# Mutating a nanobody against a RelE/ParE family toxin

The target was a type II toxin-antitoxin system RelE/ParE family toxin from an unclassified Novosphingobium.

Target sequence: MPSFRITVAARYDLADIDDYSVERFGEEAAEAYARGLTEAFLFLTRYPLSGRLRPELPADTRCKTYRSHLIFYRFTDDTVFIQRILHHSQDAAAHLRP

Starting nanobody, numbered sequentially along the chain: QVQLQESGGGLVQAGGSLRLSCTVSGRTSGVRVLGWFRQAAGKGREFVAAMLVGTGSTYHTDSVKGRFTISKDSAKNTMYLQMNSLKPEDTAVYYCAHSRLKVLLPYAEEYDNWGQGTQVTVSS

A model of the two together, with the target as the first chain:
Amino acid sequence: MPSFRITVAARYDLADIDDYSVERFGEEAAEAYARGLTEAFLFLTRYPLSGRLRPELPADTRCKTYRSHLIFYRFTDDTVFIQRILHHSQDAAAHLRP
Amino acid sequence: QVQLQESGGGLVQAGGSLRLSCTVSGRTSGVRVLGWFRQAAGKGREFVAAMLVGTGSTYHTDSVKGRFTISKDSAKNTMYLQMNSLKPEDTAVYYCAHSRLKVLLPYAEEYDNWGQGTQVTVSS
């Protein structure tokens, strides 16, 4: 079974999403959103090639939608690397160049 | 910075009970999850239970469900793990940890800081 890792940048993205969710929608809604994100990450470990390949981004970056966010990841060495989790209105190229 | 200190470990007979405590101090504003892990000799850290600070929701691994209960006393900044019906296979060093993330609760890699651990030994 493939494993996964979350990058430092993605961890900050998750914290920001949670802060926003708690502030706007409350603790219960934020917990439910986080649970759905977890399910999305686990889905990617089962189907790591299911995300749309984004050729304009480096190193075989793929993208999978979860509600209002896009999960940017790559799959290598039997591991899914969650790179960023960006709101669909954000510029992916600007955030994936660090 | 968050500091965690476990206590309450010890030697207990199979079928017995223990309550572990985890005192949380320091800059706790970013703490979203408090969790319990355990490590038996020669093995990696295994998820036991976690609590989401904001809702109080709790999660337990299957092997301890019904026997262990995680709780919190907010006035004392202390999380507890009540362990009932203990078995020799529960023997391990027990760690508390915190995370800023609500995702992937069973995954030790996602926790930010750890306590020093407390030994629980269950004799047959």
């Amino acid at each position: 079974m493939p494993s996964f890792r979350i990058t430092v940048a993605a961890r900050y993205d998750l914290a920001d999403i949670d802060d926003y969710s708690v502030e706007r929608f409350g603790e219960e809604a934020a917990e439910a959103y986080a649970r759905g994100l977890t399910e999305a990450f686990l889905f990617l470990t089962r189907y790591p090639l299911s995300g749309r390949l984004r050729p304009e981004l480096p190193a075989d970056t793929r993208c999978k939608t979860y509600r209002s966010h896009l999960i940017f990841y790559r799959f290598t060495d039997d591991t899914v690397f969650i790179q960023r989790i960006l709101h669909h209105s954000q510029d992916a190229a600007a955030h994936l160049r660090p | 910075q968050v500091q965690l200190q476990e206590s309450g470990g010890g030697l207990v007979q199979a079928g017995g009970s223990l309550r572990l405590s985890c005192t949380v101090s320091g800059r706790t504003s970013g703490v979203r999850v408090l969790g319990w892990f355990r490590q038996a000799a020669g093995k990696g850290r295994e998820f036991v239970a976690a609590m989401l600070v904001g809702t109080g929701s709790t999660y337990h691994t299957d092997s301890v469900k019904g026997r262990f209960t995680i709780s919190k006393d907010s006035a004392k900044n202390t999380m507890y793990l009540q362990m009932n019906s203990l078995k020799p296979e529960d023997t391990a060093v027990y760690y508390c940890a915190h995370s800023r993330l609500k995702v992937l609760l069973p995954y030790a890699e996602e926790y930010d800081n750890w306590g020093q651990g407390t030994q629980v030994t269950v004799s047959s």

All structures and binding changes were computed from predicted interfaces, and none was measured.

## Trial 1: T55Y/L101T

T55Y/L101T changed two loops of the starting design, the first baseline. In CDR2, Thr55 had rested against target Glu27 and Glu28 and hydrogen-bonded to Glu31. In CDR3, Leu101 had packed against target Arg11 and Leu14. Next to the baseline, the variant was predicted to bind far worse, and it was dropped.

Tyr55 lay against target Glu28 and Glu31 without the hydrogen bond, and the smaller, more polar Thr101 made no lasting contact. Either loss could have contributed.

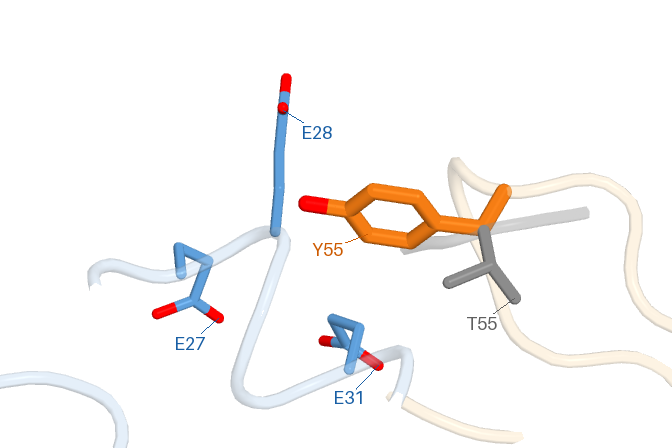
T55Y near target Glu27, Glu28 and Glu31 (blue), with the old binder laid onto the new pose, the old side chain gray and the new one orange. These views use one predicted model apiece and draw its polar contacts as dashes; a bond that most other predictions lack is treated as absent in the text.

## Trial 2: L101V

L101V shortened the CDR3 leucine that touched target Arg11 and Leu14. The variant was about the same as the baseline in predicted binding, so Leu101 stayed.

Val101 still reached Arg11 and Leu14. A smaller hydrophobic side chain was apparently enough for this patch of target helix.

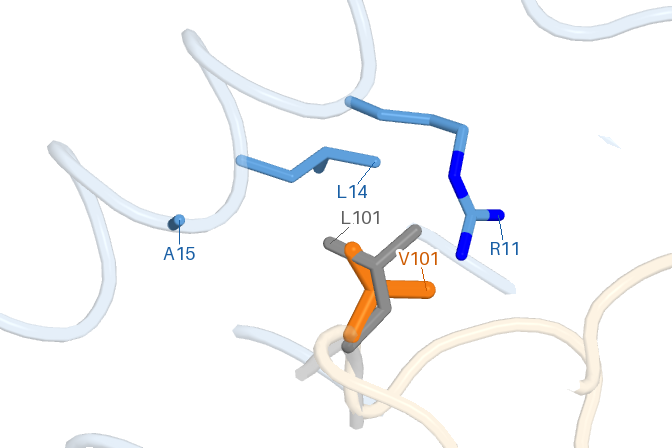
L101V beside target Arg11, Leu14 and Ala15.

## Trial 3: L101D/V103I

L101D/V103I put an acid in place of Leu101, beside target Arg11 and Leu14, and enlarged Val103, which sat against target Leu14, Ala34 and Phe41. The prediction classified the pair as strongly affinity-reducing, and the baseline stood.

The variant could not be placed reliably on the target, leaving no contacts to interpret. A charge near nonpolar surface or crowding at position 103 might have been responsible.

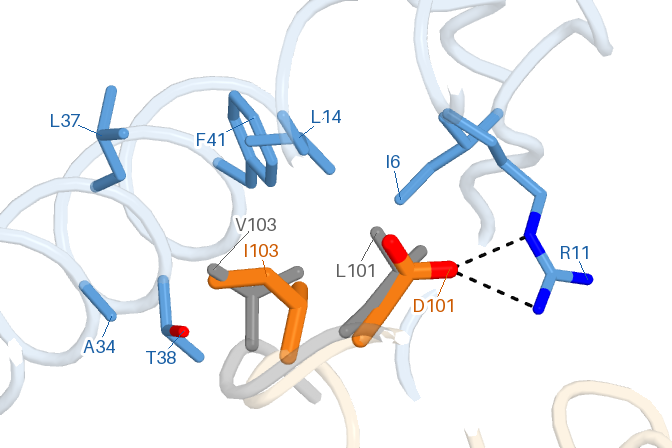
L101D/V103I with target Ile6, Arg11, Leu14, Ala34, Leu37, Thr38 and Phe41.

## Trial 4: P106L

P106L replaced a CDR3 proline that had no consistent contact with the target. Its computed annotation was affinity-enhancing, and the variant became the baseline.

Leu106 made no consistent contact either, so contacts did not explain the gain. Proline restricts the backbone, and removing it may have let the loop settle more favorably.

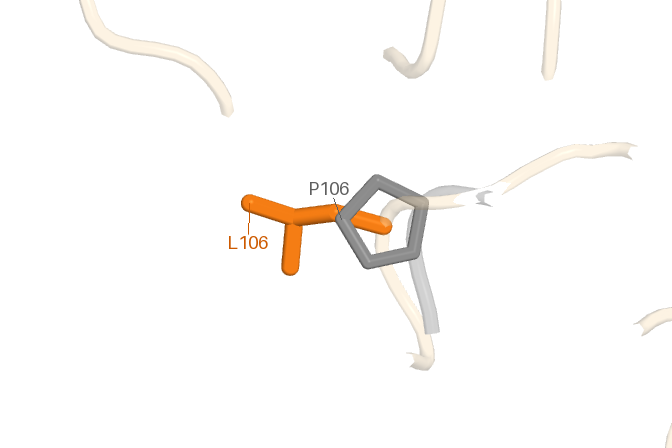
P106L, with no target residue close enough to be drawn.

## Trial 5: K102R

K102R kept the positive charge of CDR3 Lys102, which packed against target Asp18 and Ala34 and formed salt bridges with Asp18 and Glu27. Predicted affinity went down, and the mutation was set aside.

Arg102 preserved those interactions and also touched target Ala30 and Glu31. Binder Leu101 reached target Ala15, while Arg32 in CDR1 lost its packing against Ala15 and Asp18 and its hydrogen bond to the Ala15 backbone. The broad guanidinium group may have fitted less comfortably between the target helices, despite its added contacts.

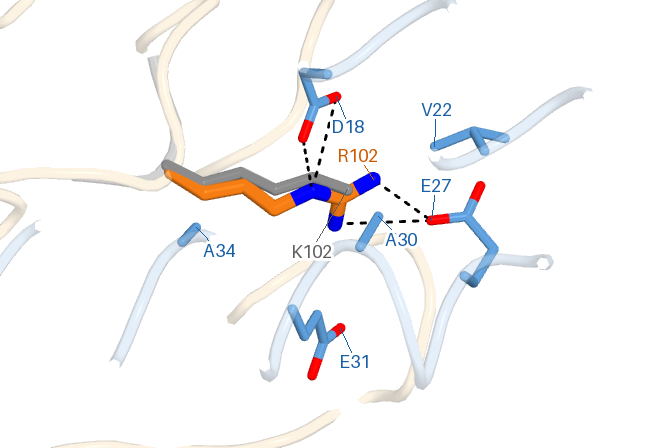
K102R among target Asp18, Val22, Glu27, Ala30, Glu31 and Ala34.

## Trial 6: K102L

K102L removed the charge that paired the same lysine with target Asp18 and Glu27. As far as modelled binding went, the mutation was roughly neutral, and Lys102 was retained.

Leu102 packed against target Asp18, Ala30 and Glu31 and hydrogen-bonded to Asp18 through its backbone. Binder Leu101 again gained target Ala15, while binder Arg32 lost its Ala15 contacts and its salt bridge to Asp18. The new interactions seemingly offset the lost ones, suggesting that charge was not essential here.

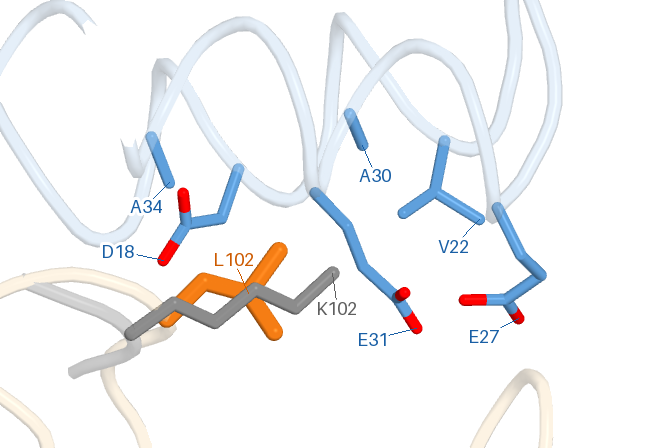
K102L among target Asp18, Val22, Glu27, Ala30, Glu31 and Ala34.

## Trial 7: L101D

L101D, now without V103I, replaced the leucine lying against target Arg11 and Leu14. Compared with the baseline, the variant was predicted to bind far worse and was discarded.

Asp101 only grazed Leu14 and formed no salt bridge with Arg11. Packing and a backbone hydrogen bond to target Thr38 passed from binder Leu104 to Val103, and Leu104 also lost target Leu42. Since valine had been tolerated, position 101 appeared to need nonpolar surface, even with an arginine nearby.

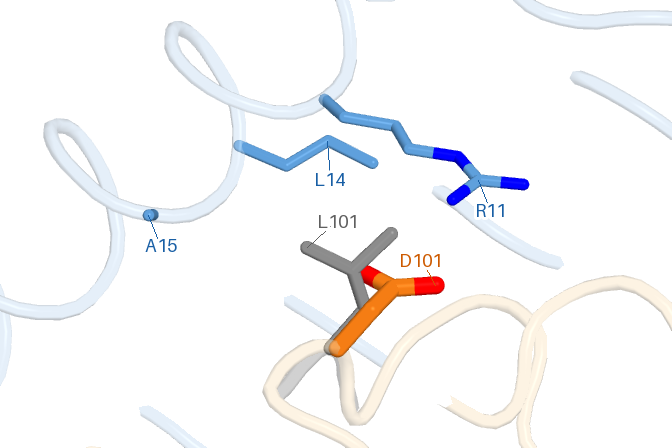
L101D beside target Arg11, Leu14 and Ala15.

## Trial 8: S57D

S57D replaced a CDR2 serine that hydrogen-bonded to target Glu31. The variant was a much weaker predicted binder than the baseline, so Ser57 stayed.

Asp57 touched Glu31, bringing its negative charge close to target Glu28 and Glu31. Trading a hydroxyl donor for a carboxylate probably turned an attraction into repulsion.

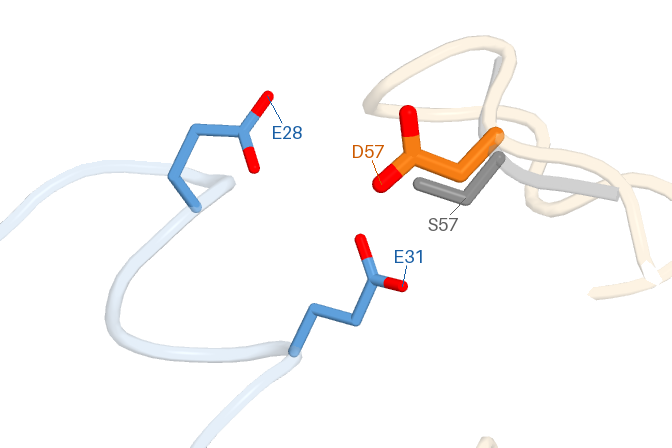
S57D next to target Glu28 and Glu31.

## Trial 9: L104I

L104I altered the branching of CDR3 Leu104, which nestled among target Phe4, Ile6, Thr38, Phe41 and Leu42 while its backbone hydrogen-bonded to Thr38. Predicted affinity fell sharply, and the baseline was unchanged.

No dependable binding arrangement emerged, so contacts offered no explanation. Isoleucine branches closer to the backbone and may not have fitted the way this particular baseline sat on the target.

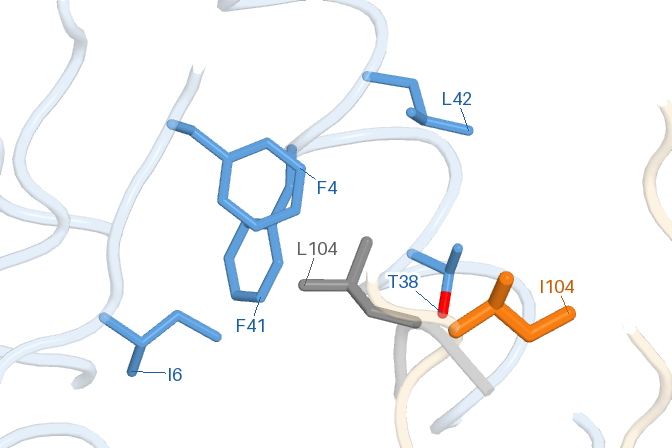
L104I with target Phe4, Ile6, Thr38, Phe41 and Leu42.

## Trial 10: L104Y

L104Y put an aromatic ring where Leu104 met that largely hydrophobic patch between target strand and helix. For predicted binding, the mutation was detrimental, and it was not kept.

Tyr104 held on to target Phe4, Thr38 and Leu42, including the backbone hydrogen bond, and reached Pro2, but lost Ile6 and Phe41. Binder Tyr107 also lost target Leu42. The ring was probably too large to sit where leucine had.

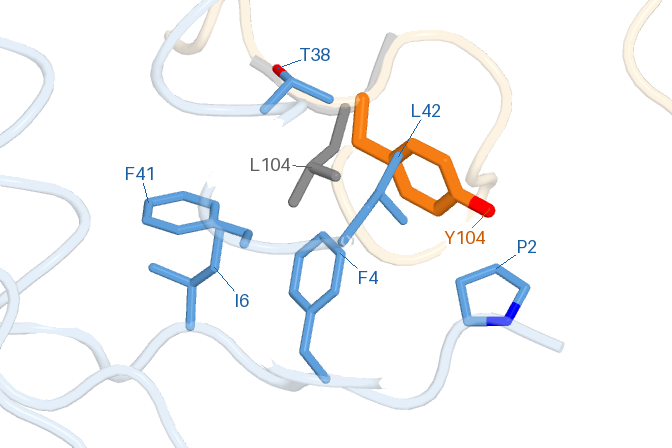
L104Y with target Pro2, Phe4, Ile6, Thr38, Phe41 and Leu42.

## Trial 11: L52V/L104I

L52V/L104I shortened CDR2 Leu52, which leaned on target Glu31, and again replaced Leu104 at the patch around target Phe4 and Phe41. Next to the baseline, the variant was predicted to bind better. Both mutations joined P106L in the new baseline.

The binder shifted on the target. Val52 had no persistent contact, and Ile104 kept only its backbone hydrogen bond to Thr38. Binder Tyr59, Leu101 and Lys102 gained packing against target Leu42, Ala15 and Glu31, respectively, while binder Arg32 lost its Ala15 contacts and Asp18 packing.

L104I alone had fared far worse, so the smaller residue at 52 may have allowed a position that suited isoleucine. L52V was not tried alone, so the gain could be credited only to the pair.

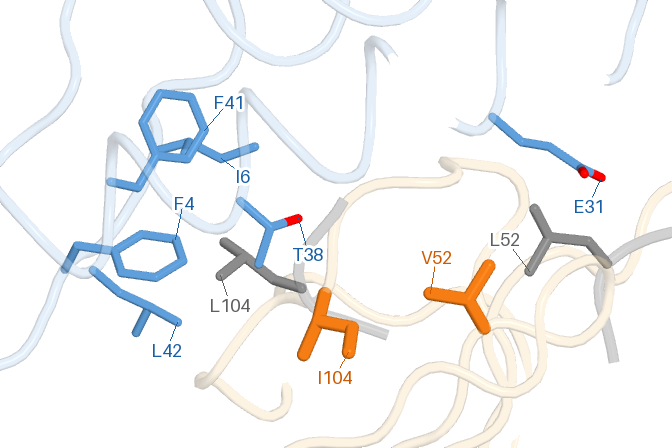
L52V/L104I with target Phe4, Ile6, Glu31, Thr38, Phe41 and Leu42.

## Trial 12: L106E/Y107W

L106E/Y107W changed CDR3 where it met the target strand. Leu106 now touched target Phe4, and Tyr107 lay along Ser3, Phe4 and Arg5, hydrogen-bonding to Ser3. The variant was computed to be a far weaker binder than the baseline and was dropped.

Glu106 found no stable partner, and Trp107 touched Ser3 and Phe4 without the hydrogen bond or Arg5 contact. The packing recently gained by binder Tyr59, Leu101 and Lys102 disappeared, while Arg32 recovered its contacts. Either mutation could have loosened the hold on the strand.

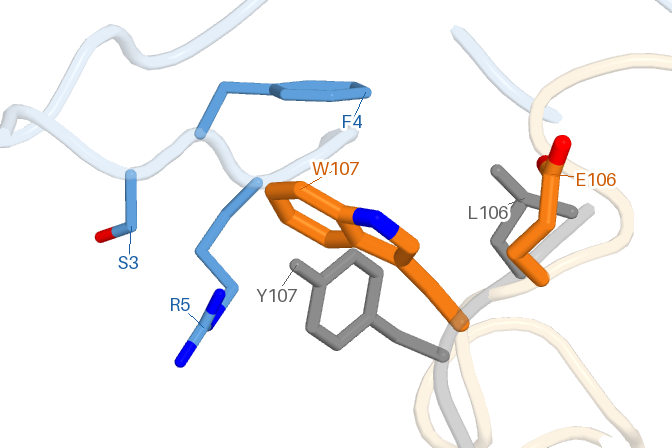
L106E/Y107W by target Ser3, Phe4 and Arg5, with the old binder laid onto the new pose.

## Trial 13: K102R

K102R recurred on the shifted baseline, where Lys102 touched target Asp18, Glu31 and Ala34 and formed salt bridges with Asp18 and Glu27. Its predicted classification was affinity-reducing, so lysine stayed.

Arg102 added packing against target Ala30 and a salt bridge to Glu31, and binder Leu106 reached target Ser3. These gains did not explain the decline. Arginine had now fallen short in both backgrounds, perhaps because its shape suited the site poorly.

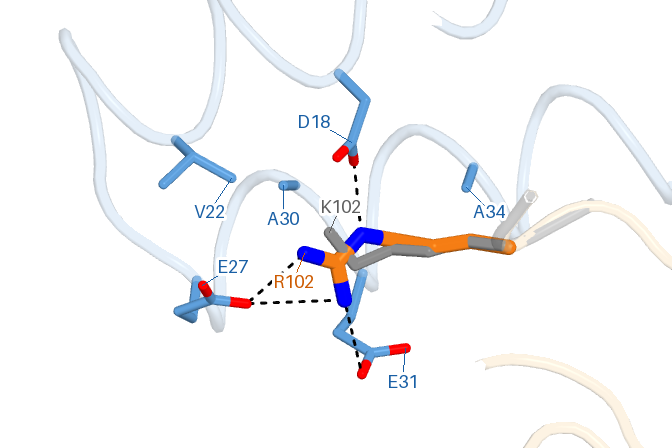
K102R with target Asp18, Val22, Glu27, Ala30, Glu31 and Ala34.

## Trial 14: L106F

L106F enlarged the leucine resting on target Phe4. The prediction annotated it as affinity-reducing, and Leu106 was retained.

Phe106 lay against target Leu42 instead. Binder Ile104 gained packing against target Phe4 and Thr38, but binder Tyr59, Leu105 and Tyr107 lost theirs against Leu42, Ile6 and Ser3, respectively. The ring may have displaced Tyr59 and disturbed the loop's fit along the strand.

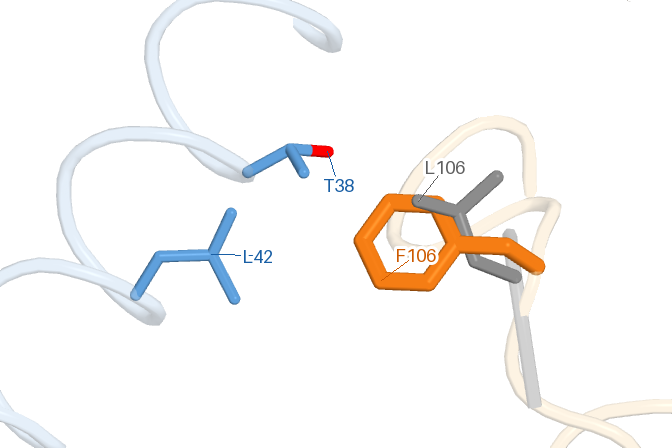
L106F near target Thr38 and Leu42, with the old binder laid onto the new pose.

## Trial 15: Y107H

Y107H replaced the tyrosine that covered target Ser3, Phe4 and Arg5 and hydrogen-bonded to Ser3. Predicted affinity went up, and the mutation entered the baseline.

His107 hydrogen-bonded to target Ser3, Arg5 and the backbone of Phe4, and still packed against Arg5. Its compact ring, able to donate and accept hydrogen bonds, probably matched the strand's polar groups better.

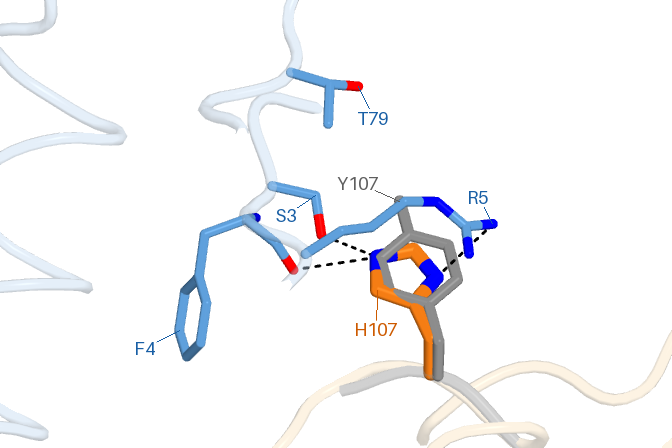
Y107H with target Ser3, Phe4, Arg5 and Thr79.

## Trial 16: I104L/E110Q

I104L/E110Q restored leucine at 104 and neutralized Glu110 in CDR3. The Ile104 backbone had hydrogen-bonded to target Thr38. Glu110 had hydrogen-bonded to the backbone of target Ile6 and, through its own backbone, to Arg11. As far as predicted binding went, the pair was detrimental, and the baseline stood.

The binder shifted again. Leu104 kept the hydrogen bond and packed against target Phe4, Thr38, Phe41 and Leu42, while Gln110 hydrogen-bonded to Arg11 but lost Ile6. Binder Arg32 regained target Ala15 and Asp18, and Tyr59, Leu101 and Lys102 lost the packing acquired in trial 11. The shift or the lost Ile6 bond may have outweighed the leucine's packing, but neither mutation was isolated.

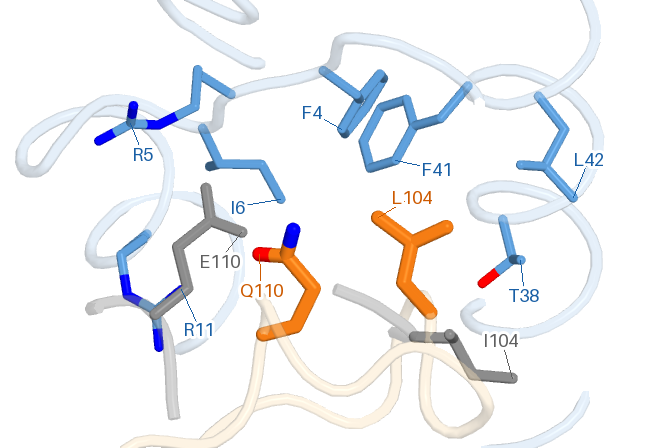
I104L/E110Q with target Phe4, Arg5, Ile6, Arg11, Thr38, Phe41 and Leu42.

## The final design and what the predictions favored

The best design came from trial 15 and carried L52V/L104I/P106L/Y107H. It was predicted to bind far better than the start, with a confidently modelled interface.

Final sequence: QVQLQESGGGLVQAGGSLRLSCTVSGRTSGVRVLGWFRQAAGKGREFVAAMVVGTGSTYHTDSVKGRFTISKDSAKNTMYLQMNSLKPEDTAVYYCAHSRLKVILLHAEEYDNWGQGTQVTVSS

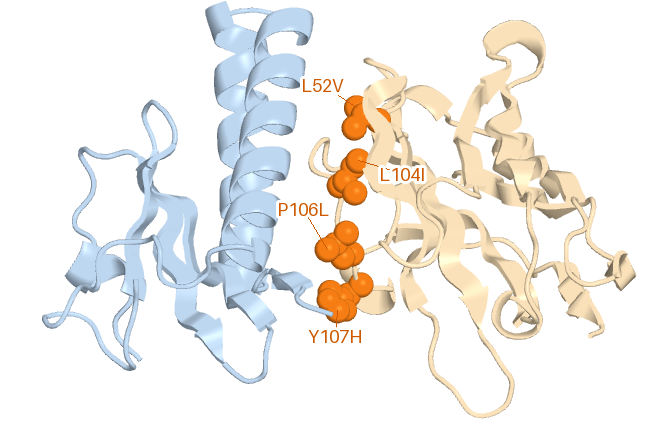
The whole final complex, with the target pale blue, the binder pale orange and side chains that differ from the start as orange spheres.

CDR3 carried most of the interface. Against the target helices, the predictions favored leucine or valine at binder position 101 and lysine or leucine at 102. Binder Val103 packed among target Leu14, Ala34, Thr38 and Phe41, and the backbone at 104 hydrogen-bonded to Thr38. Isoleucine was favored there only together with Val52.

Along the target strand, the favored design set binder Leu105 against Ile6, Leu106 against Phe4 and a compact, hydrogen-bonding histidine at 107. Acidic binder residues completed the site: Glu109 and Asp112 paired with target Arg5 and Arg11, and Glu110 bonded to the Ile6 backbone.

The predictions disfavored aspartate at binder positions 57 and 101, arginine at 102, tyrosine at 104 and phenylalanine at 106. Overall, they favored moderately sized aliphatic side chains on the nonpolar patches, hydrogen bonds along the strand, and no negative charge facing target Glu28 and Glu31.